Student: The target is a DUF3168 domain-containing protein: MSDALVFPSSRAGLFALIDGTVHEGEPVTACYHLQVDSSASLQGPFPLVHIHGRGGTQGFIDRVERRTIDVYAEGEKAERVLQSITAFICGANIDTPAGFFDSITCDGTPEETDYPSDTLNQATATFMITARPIN

The starting nanobody is: DVQLQASGGGSVQAGGSLRLSCVASQNVSGFYSLGWYRQVPGSQRERVALIFKKELSYAGSVEGRFTISRDNAKNSIYLQMNNLKPEDSAVYYCRARGYNDYWGQGTQVTVSS

Predicted structure:
Amino acid sequence: MSDALVFPSSRAGLFALIDGTVHEGEPVTACYHLQVDSSASLQGPFPLVHIHGRGGTQGFIDRVERRTIDVYAEGEKAERVLQSITAFICGANIDTPAGFFDSITCDGTPEETDYPSDTLNQATATFMITARPIN
Amino acid sequence: DVQLQASGGGSVQAGGSLRLSCVASQNVSGFYSLGWYRQVPGSQRERVALIFKKELSYAGSVEGRFTISRDNAKNSIYLQMNNLKPEDSAVYYCRARGYNDYWGQGTQVTVSS
């Protein structure tokens, strides 16, 4: 018998839900890690969706993980794409290739944040993902 | 609102085959998840087969025996069930999920030994 509960990866679940989907007329690219090009500028393609974050709670039977999603894109597109992604992924009883999640909820309204770039804006939102163990 | 109509259930002897159909009232191309679930009275509904975007997945108990497919022109998803066992007896529900989450009304499958 295993001593530890195993939970589906919320990061992989979010990636599976988001990567390659179309929002505001644009296919988005998901990533776990930001990369820069030879000029030290954030590498695309854009809109770029960065899935990261940490924290949450673990009960005996379930885990609630907190994940942050940042969108990088030109102008108002960053916020509008994130708003579309939020509407697309949030809900209950979500099956993904990475596993089943009881719920995904947005912890606050998506909003644009300061980003030091002449061409790109950043929008950010935090999500709470609830899952049960897979074992 | 999308309506899902499941059909194709029935009674069959162990080792037999059935094909379930689920017809949507509207285009299913906008859904990221299409699937079949089943439920035995007194138990929770369990995933049987799923088309997630373009990726197919199956419950371990049916892998190799069941095949999910779709026909976008007919707004339909199918479940081909081969080598049926008494343990496969259940009400089978189709599901389409995107921005909204829709379920069919269910179709009974009964497999006798």

Tutor: Every structure and effect on binding here is computed rather than measured.

Student: Numbering each chain sequentially, binder Lys53 in CDR2 hydrogen-bonds to the target backbone at Ala16, Leu17 and Asp19. How does p.Lys53Met alter recognition?

Tutor: Predicted recognition worsens, and no reliable binding geometry emerges. Methionine probably fails because its side chain cannot donate hydrogen bonds.

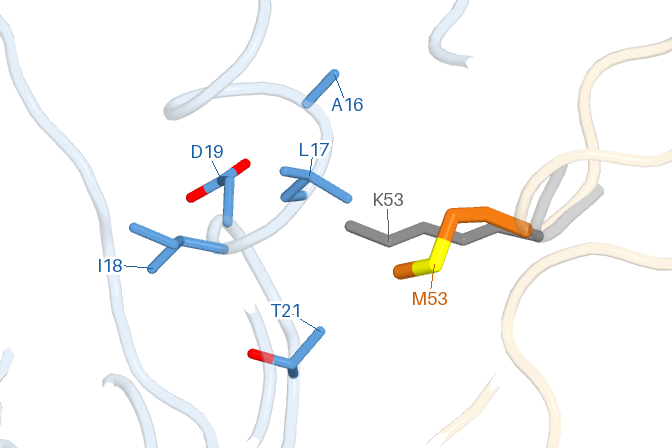
Mutation p.Lys53Met is overlaid on the earlier pose, old side chain gray and new orange, with target Ala16, Leu17 and Asp19 in blue. Only one of the repeated predictions is pictured each time, with dashes for its possible hydrogen bonds; a bond that most other predictions lack is treated as absent in the text.

Student: Binder Phe52 in CDR2 rests against target Ala16, Leu17, Asp95, Thr96 and Pro97. Is p.Phe52Trp expected to bind less well?

Tutor: Yes, weaker binding is predicted. The variant's placement is uncertain, but the larger indole may not fit between these target segments.

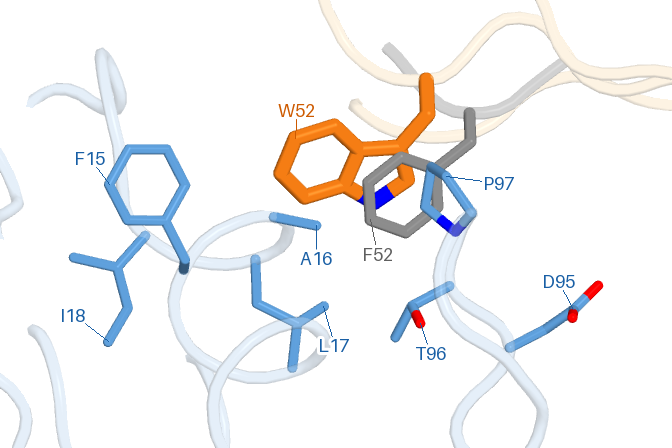
Mutation p.Phe52Trp appears with target Ala16, Leu17 and Pro97.

Student: Binder Arg97 in CDR3 hydrogen-bonds to the target backbone at Ala92 and Asn93. How does p.Arg97Phe compare in modelled affinity?

Tutor: It is predicted to fall short of the reference, still the starting design. No clear pose emerges, plausibly because a phenyl ring cannot replace those bonds.

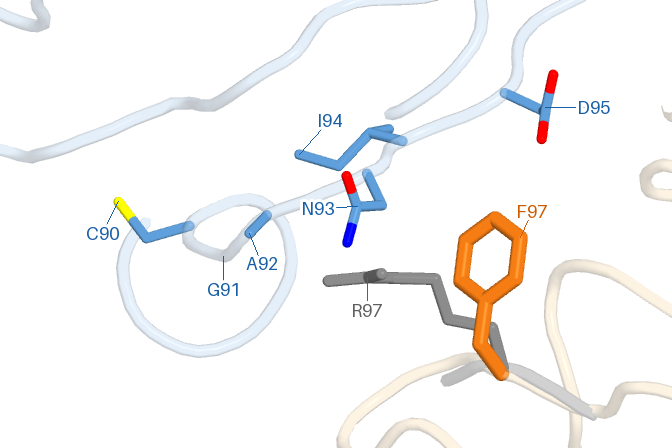
Mutation p.Arg97Phe is overlaid on the earlier pose beside target Ala92 and Asn93.

Student: What does p.Lys53Arg do to recognition, given lysine's bonds to the target backbone?

Tutor: Modelled recognition worsens, leaving the docking uncertain. Positive charge alone seems insufficient; the broad guanidinium may fit less well than lysine's compact tip.

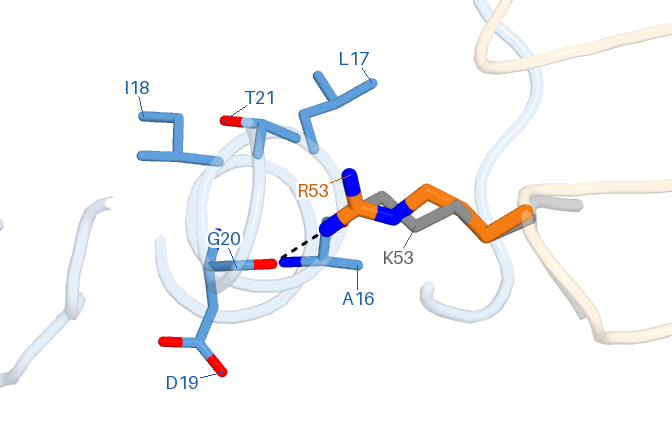
Mutation p.Lys53Arg appears with target Ala16, Leu17 and Asp19.

Student: Binder Tyr32 in CDR1 lies against target Leu17 and Phe88. Is p.Tyr32Ile predicted to bind less well?

Tutor: No, better binding is expected, and this becomes the reference. Isoleucine keeps both contacts and may suit these hydrophobic helix residues better than a bulky phenol. Binder Arg97 also trades its backbone bond with target Ala92 for one with Ile89.

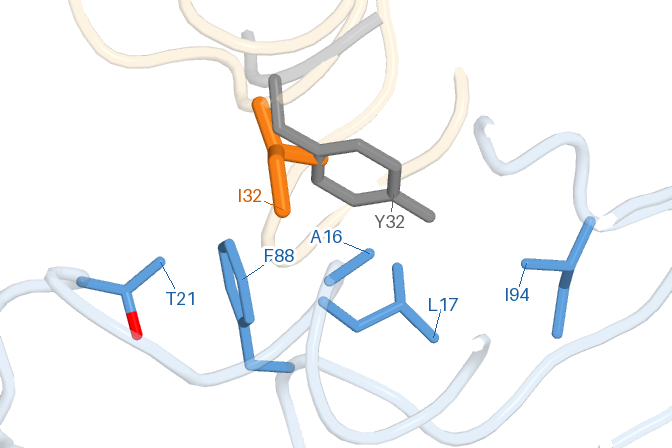
Mutation p.Tyr32Ile appears with target Leu17 and Phe88.

Student: Binder Phe52 now touches target Ala16, Leu17, Thr96 and Pro97. How does p.Phe52Leu compare with the reference?

Tutor: Its predicted affinity falls far short, with no dependable pose. Leucine is hydrophobic too, so the ring's flat shape probably matters.

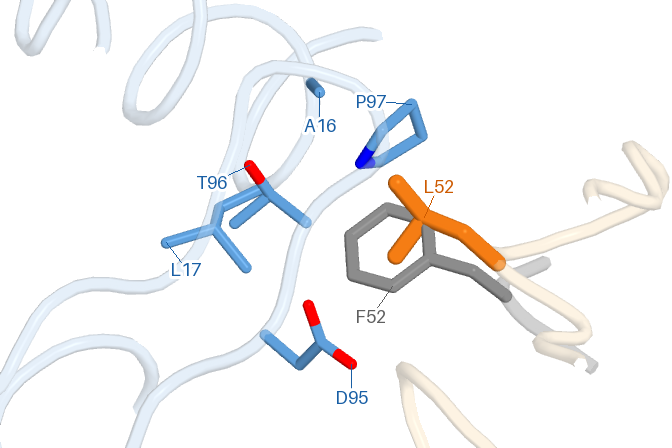
Mutation p.Phe52Leu appears with target Ala16, Leu17, Thr96 and Pro97.

Student: Binder Tyr99 in CDR3 hydrogen-bonds to target His23 and Ser84 and leans on Ala87 and Phe88. How does p.Tyr99Phe alter recognition?

Tutor: Predicted recognition improves, and the mutation is carried forward. The hydrogen bonds go, while the ring still meets target Ala87 and Phe88. Perhaps those bonds do not repay the cost of stripping water from the hydroxyl.

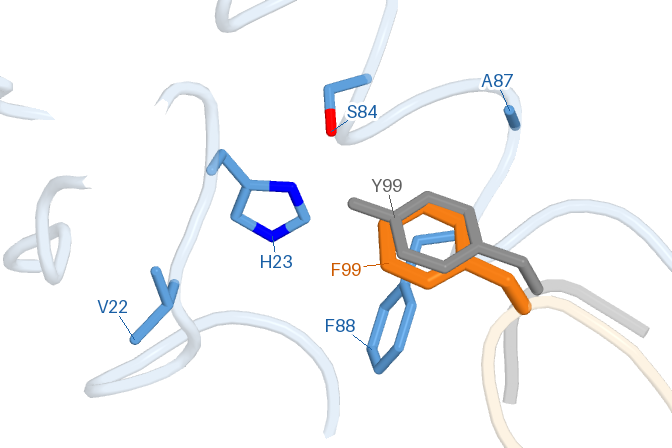
Mutation p.Tyr99Phe appears with target His23, Ser84, Ala87 and Phe88.

Student: Binder Arg95 in CDR3 forms a salt bridge with target Asp95 and hydrogen-bonds to the backbone of target Asn93. Would p.Arg95Ser be expected to weaken binding?

Tutor: Yes, much weaker binding is predicted, and the binder cannot be placed reliably. Short, neutral serine presumably loses both the reach and the charge pairing.

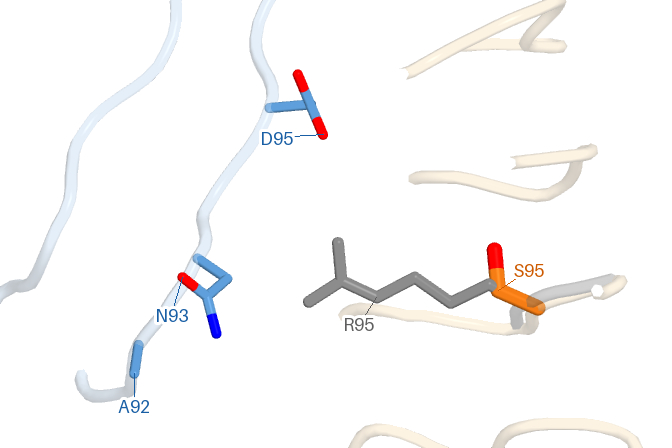
Mutation p.Arg95Ser is overlaid on the earlier pose beside target Asn93 and Asp95.

Student: Binder Arg97 now bonds to the target backbone at Ile89 and touches Ile94. Where does p.Arg97Glu stand in computed affinity?

Tutor: Far below the reference, by prediction, with its pose unresolved. Glutamate cannot donate hydrogen bonds to backbone carbonyls, and nearby target Asp95 may repel it.

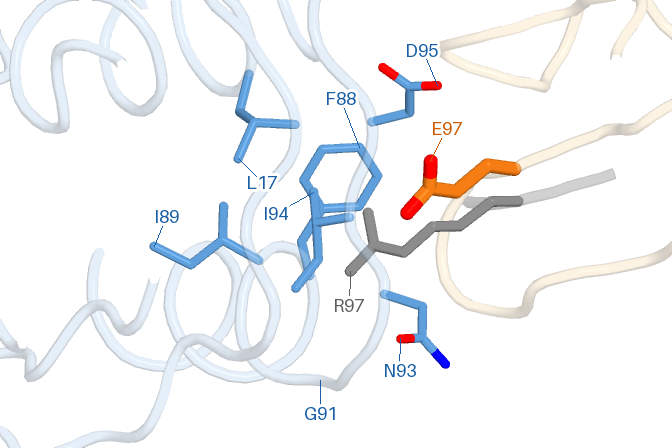
Mutation p.Arg97Glu appears with target Ile89, Ile94 and Asp95.

Student: Binder Lys53 currently bonds to the target backbone at Ala16 and Asp19. How does p.Lys53Leu affect recognition?

Tutor: Computed recognition worsens sharply, without a trustworthy pose. Like methionine, leucine probably leaves those backbone groups without a partner.

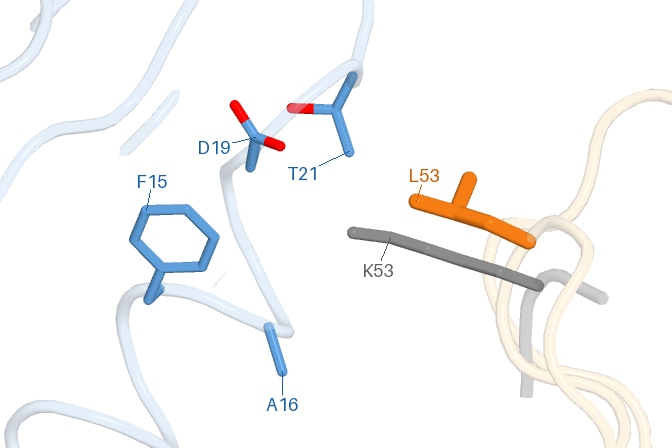
Mutation p.Lys53Leu appears with target Ala16 and Asp19.

Student: Binder Ile32 contacts target Leu17 and Phe88. Would one expect p.Ile32Val to bind less well?

Tutor: Yes, far weaker binding is expected. Valine keeps target Phe88 but loses Leu17, suggesting that isoleucine's extra carbon is needed to span the two.

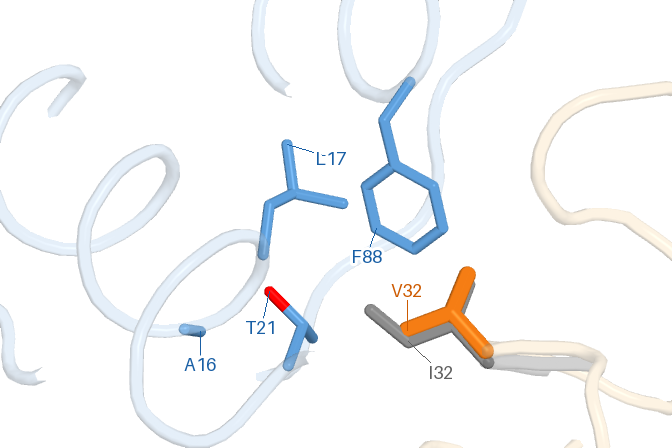
Mutation p.Ile32Val appears with target Leu17 and Phe88.

Student: Returning to binder Lys53 and its bonds to target Ala16 and Asp19, how does p.Lys53Tyr compare?

Tutor: Its modelled affinity falls far short of the reference, and its placement is doubtful. Tyrosine can donate a hydrogen bond, but a rigid, neutral ring seems a poor substitute for a flexible, charged amine.

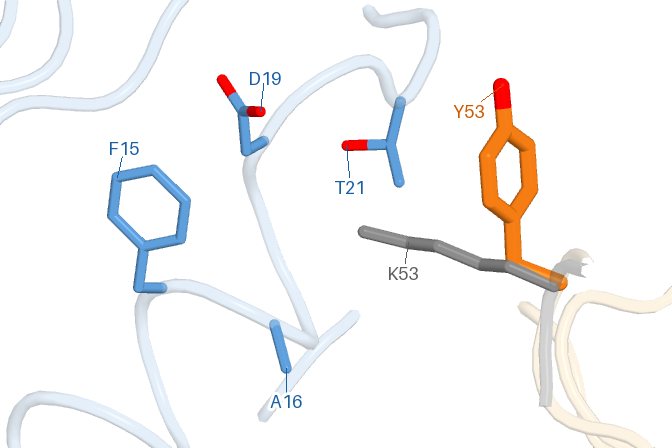
Mutation p.Lys53Tyr is overlaid on the earlier pose beside target Ala16 and Asp19.

Student: How does recognition change with p.Arg97Asn, which replaces the arginine contacting target Ile89 and Ile94?

Tutor: It is predicted to worsen greatly, with no convincing arrangement of the complex. Asparagine is polar, but it is uncharged and probably too short to reach the same backbone.

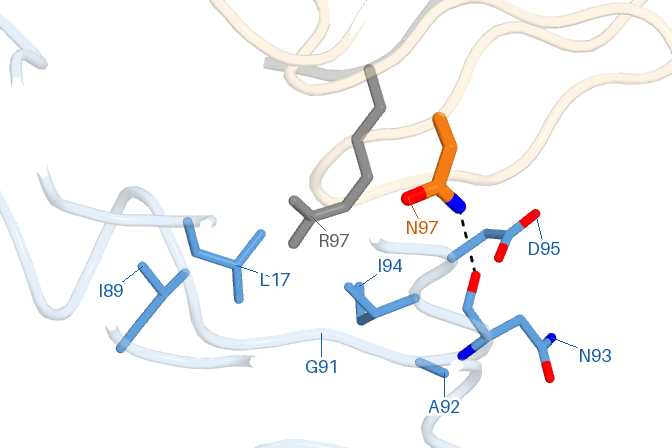
Mutation p.Arg97Asn appears with target Ile89 and Ile94.

Student: Binder Leu50 in CDR2 only grazes target Asp95. Is p.Leu50Glu expected to bind less well than the reference?

Tutor: Yes, much weaker binding is predicted. The geometry is uncertain, but a new carboxylate could repel target Asp95 or disturb its pairing with binder Arg95.

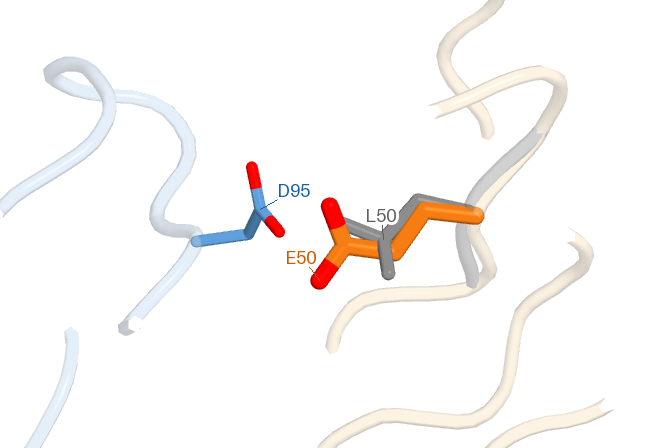
Mutation p.Leu50Glu is overlaid on the earlier pose beside target Asp95.

Student: What about the predicted affinity of p.Phe52Asp, replacing the ring that meets target Ala16, Leu17, Thr96 and Pro97?

Tutor: It is computed to trail the reference by a wide margin, with no settled pose. Aspartate likely gives up the ring's packing and brings charge to a mostly nonpolar patch.

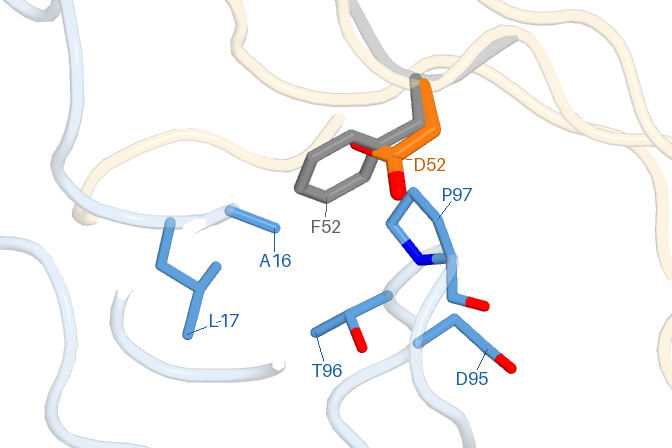
Mutation p.Phe52Asp is overlaid on the earlier pose beside target Ala16, Leu17 and Pro97.

Student: Binder Gly98 in CDR3 just brushes target Phe88. How does p.Gly98Asp alter recognition?

Tutor: Predicted recognition worsens severely, and the binding mode is unclear. Aspartate may crowd that hydrophobic ring, or the loop may need a backbone shape that favors glycine.

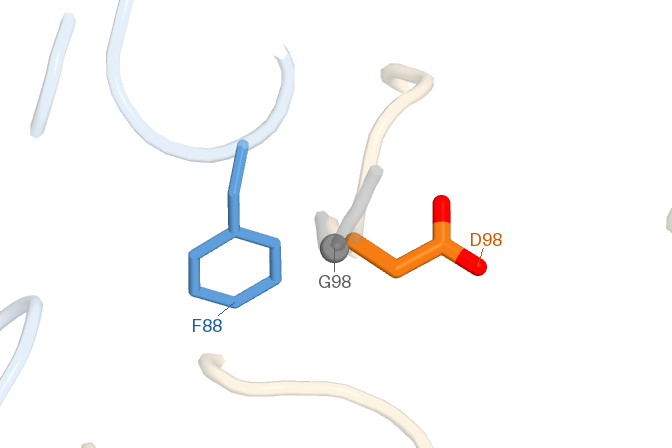
Mutation p.Gly98Asp appears with target Phe88.

Student: Binder Ser57 in CDR2 makes no consistent contact with the target. Is p.Ser57Ile predicted to bind less well?

Tutor: No, better binding is expected, making this variant the reference. Isoleucine settles against target Pro97, and binder framework residue Arg47 gains a salt bridge with target Asp95. Covering proline's nonpolar ring plausibly helps, as may the new bridge.

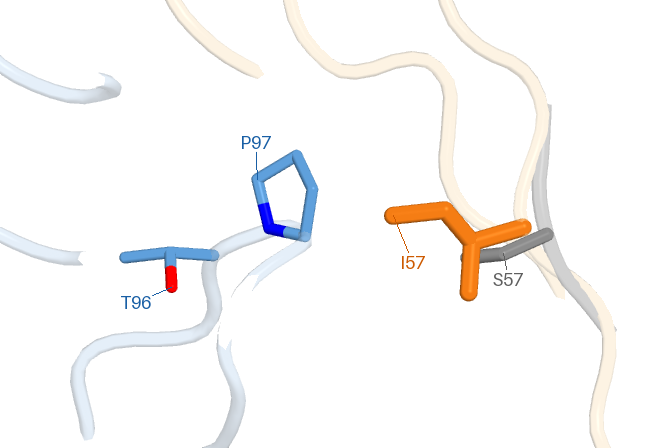
Mutation p.Ser57Ile appears with target Thr96 and Pro97.

Student: With binder Ile57 resting on target Pro97, how does p.Ile57Val compare in modelled affinity?

Tutor: It is predicted to fall short of the reference. Valine still touches Pro97, so the local contacts do not explain the drop. Binder Arg97 does lose its contact with target Ile94, which may reflect a shift across the interface.

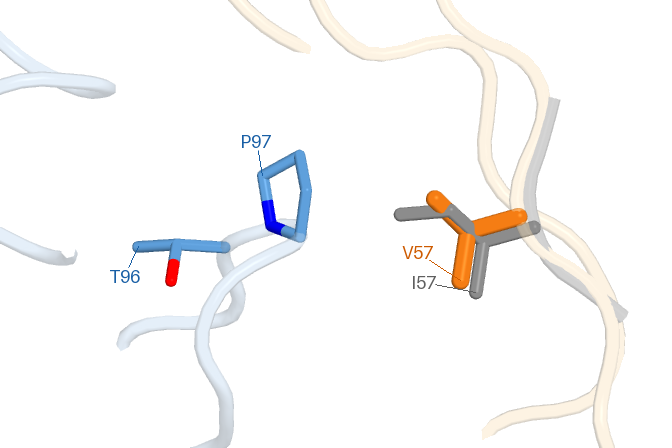
Mutation p.Ile57Val appears with target Thr96 and Pro97.

Student: Which design is best overall?

Tutor: The variant p.Tyr32Ile+p.Ser57Ile+p.Tyr99Phe, which has a confidently modelled interface and is predicted to bind far better than the start. Its sequence is: DVQLQASGGGSVQAGGSLRLSCVASQNVSGFISLGWYRQVPGSQRERVALIFKKELIYAGSVEGRFTISRDNAKNSIYLQMNNLKPEDSAVYYCRARGFNDYWGQGTQVTVSS

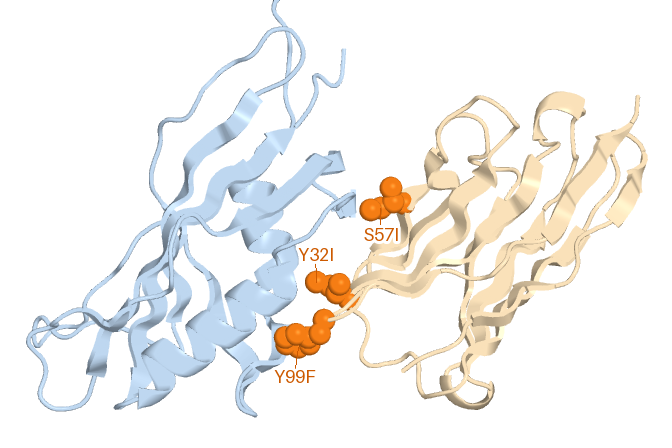
The final complex shows the target in pale blue and the binder in pale orange, with the mutated side chains as orange spheres.

Student: What does this target want from a binder?

Tutor: The predictions favor closely sized hydrophobic side chains on its nonpolar patches. Binder Ile32 spans target Leu17 and Phe88, binder Phe99 covers target Ala87 and Phe88, and binder Ile57 joins Glu55 against target Pro97. Binder Phe52 links target Ala16 and Leu17 with Thr96 and Pro97.

They also favor long, positively charged hydrogen-bond donors facing the target backbone: binder Lys53 for target Ala16 and Asp19, binder Arg95 for target Asn93, and binder Arg97 for target Phe88 and Ile89. Target Asp95 is met by salt bridges from binder Arg47 and Arg95 and a hydrogen bond from binder Tyr37.

In the binder, the predictions argue against acidic residues at positions 50, 52, 97 and 98, against shortening Ile32 or Ile57 to valine, and against replacing Phe52, Lys53, Arg95 or Arg97. Even similar residues, such as tryptophan at 52 or arginine at 53, are expected to weaken binding.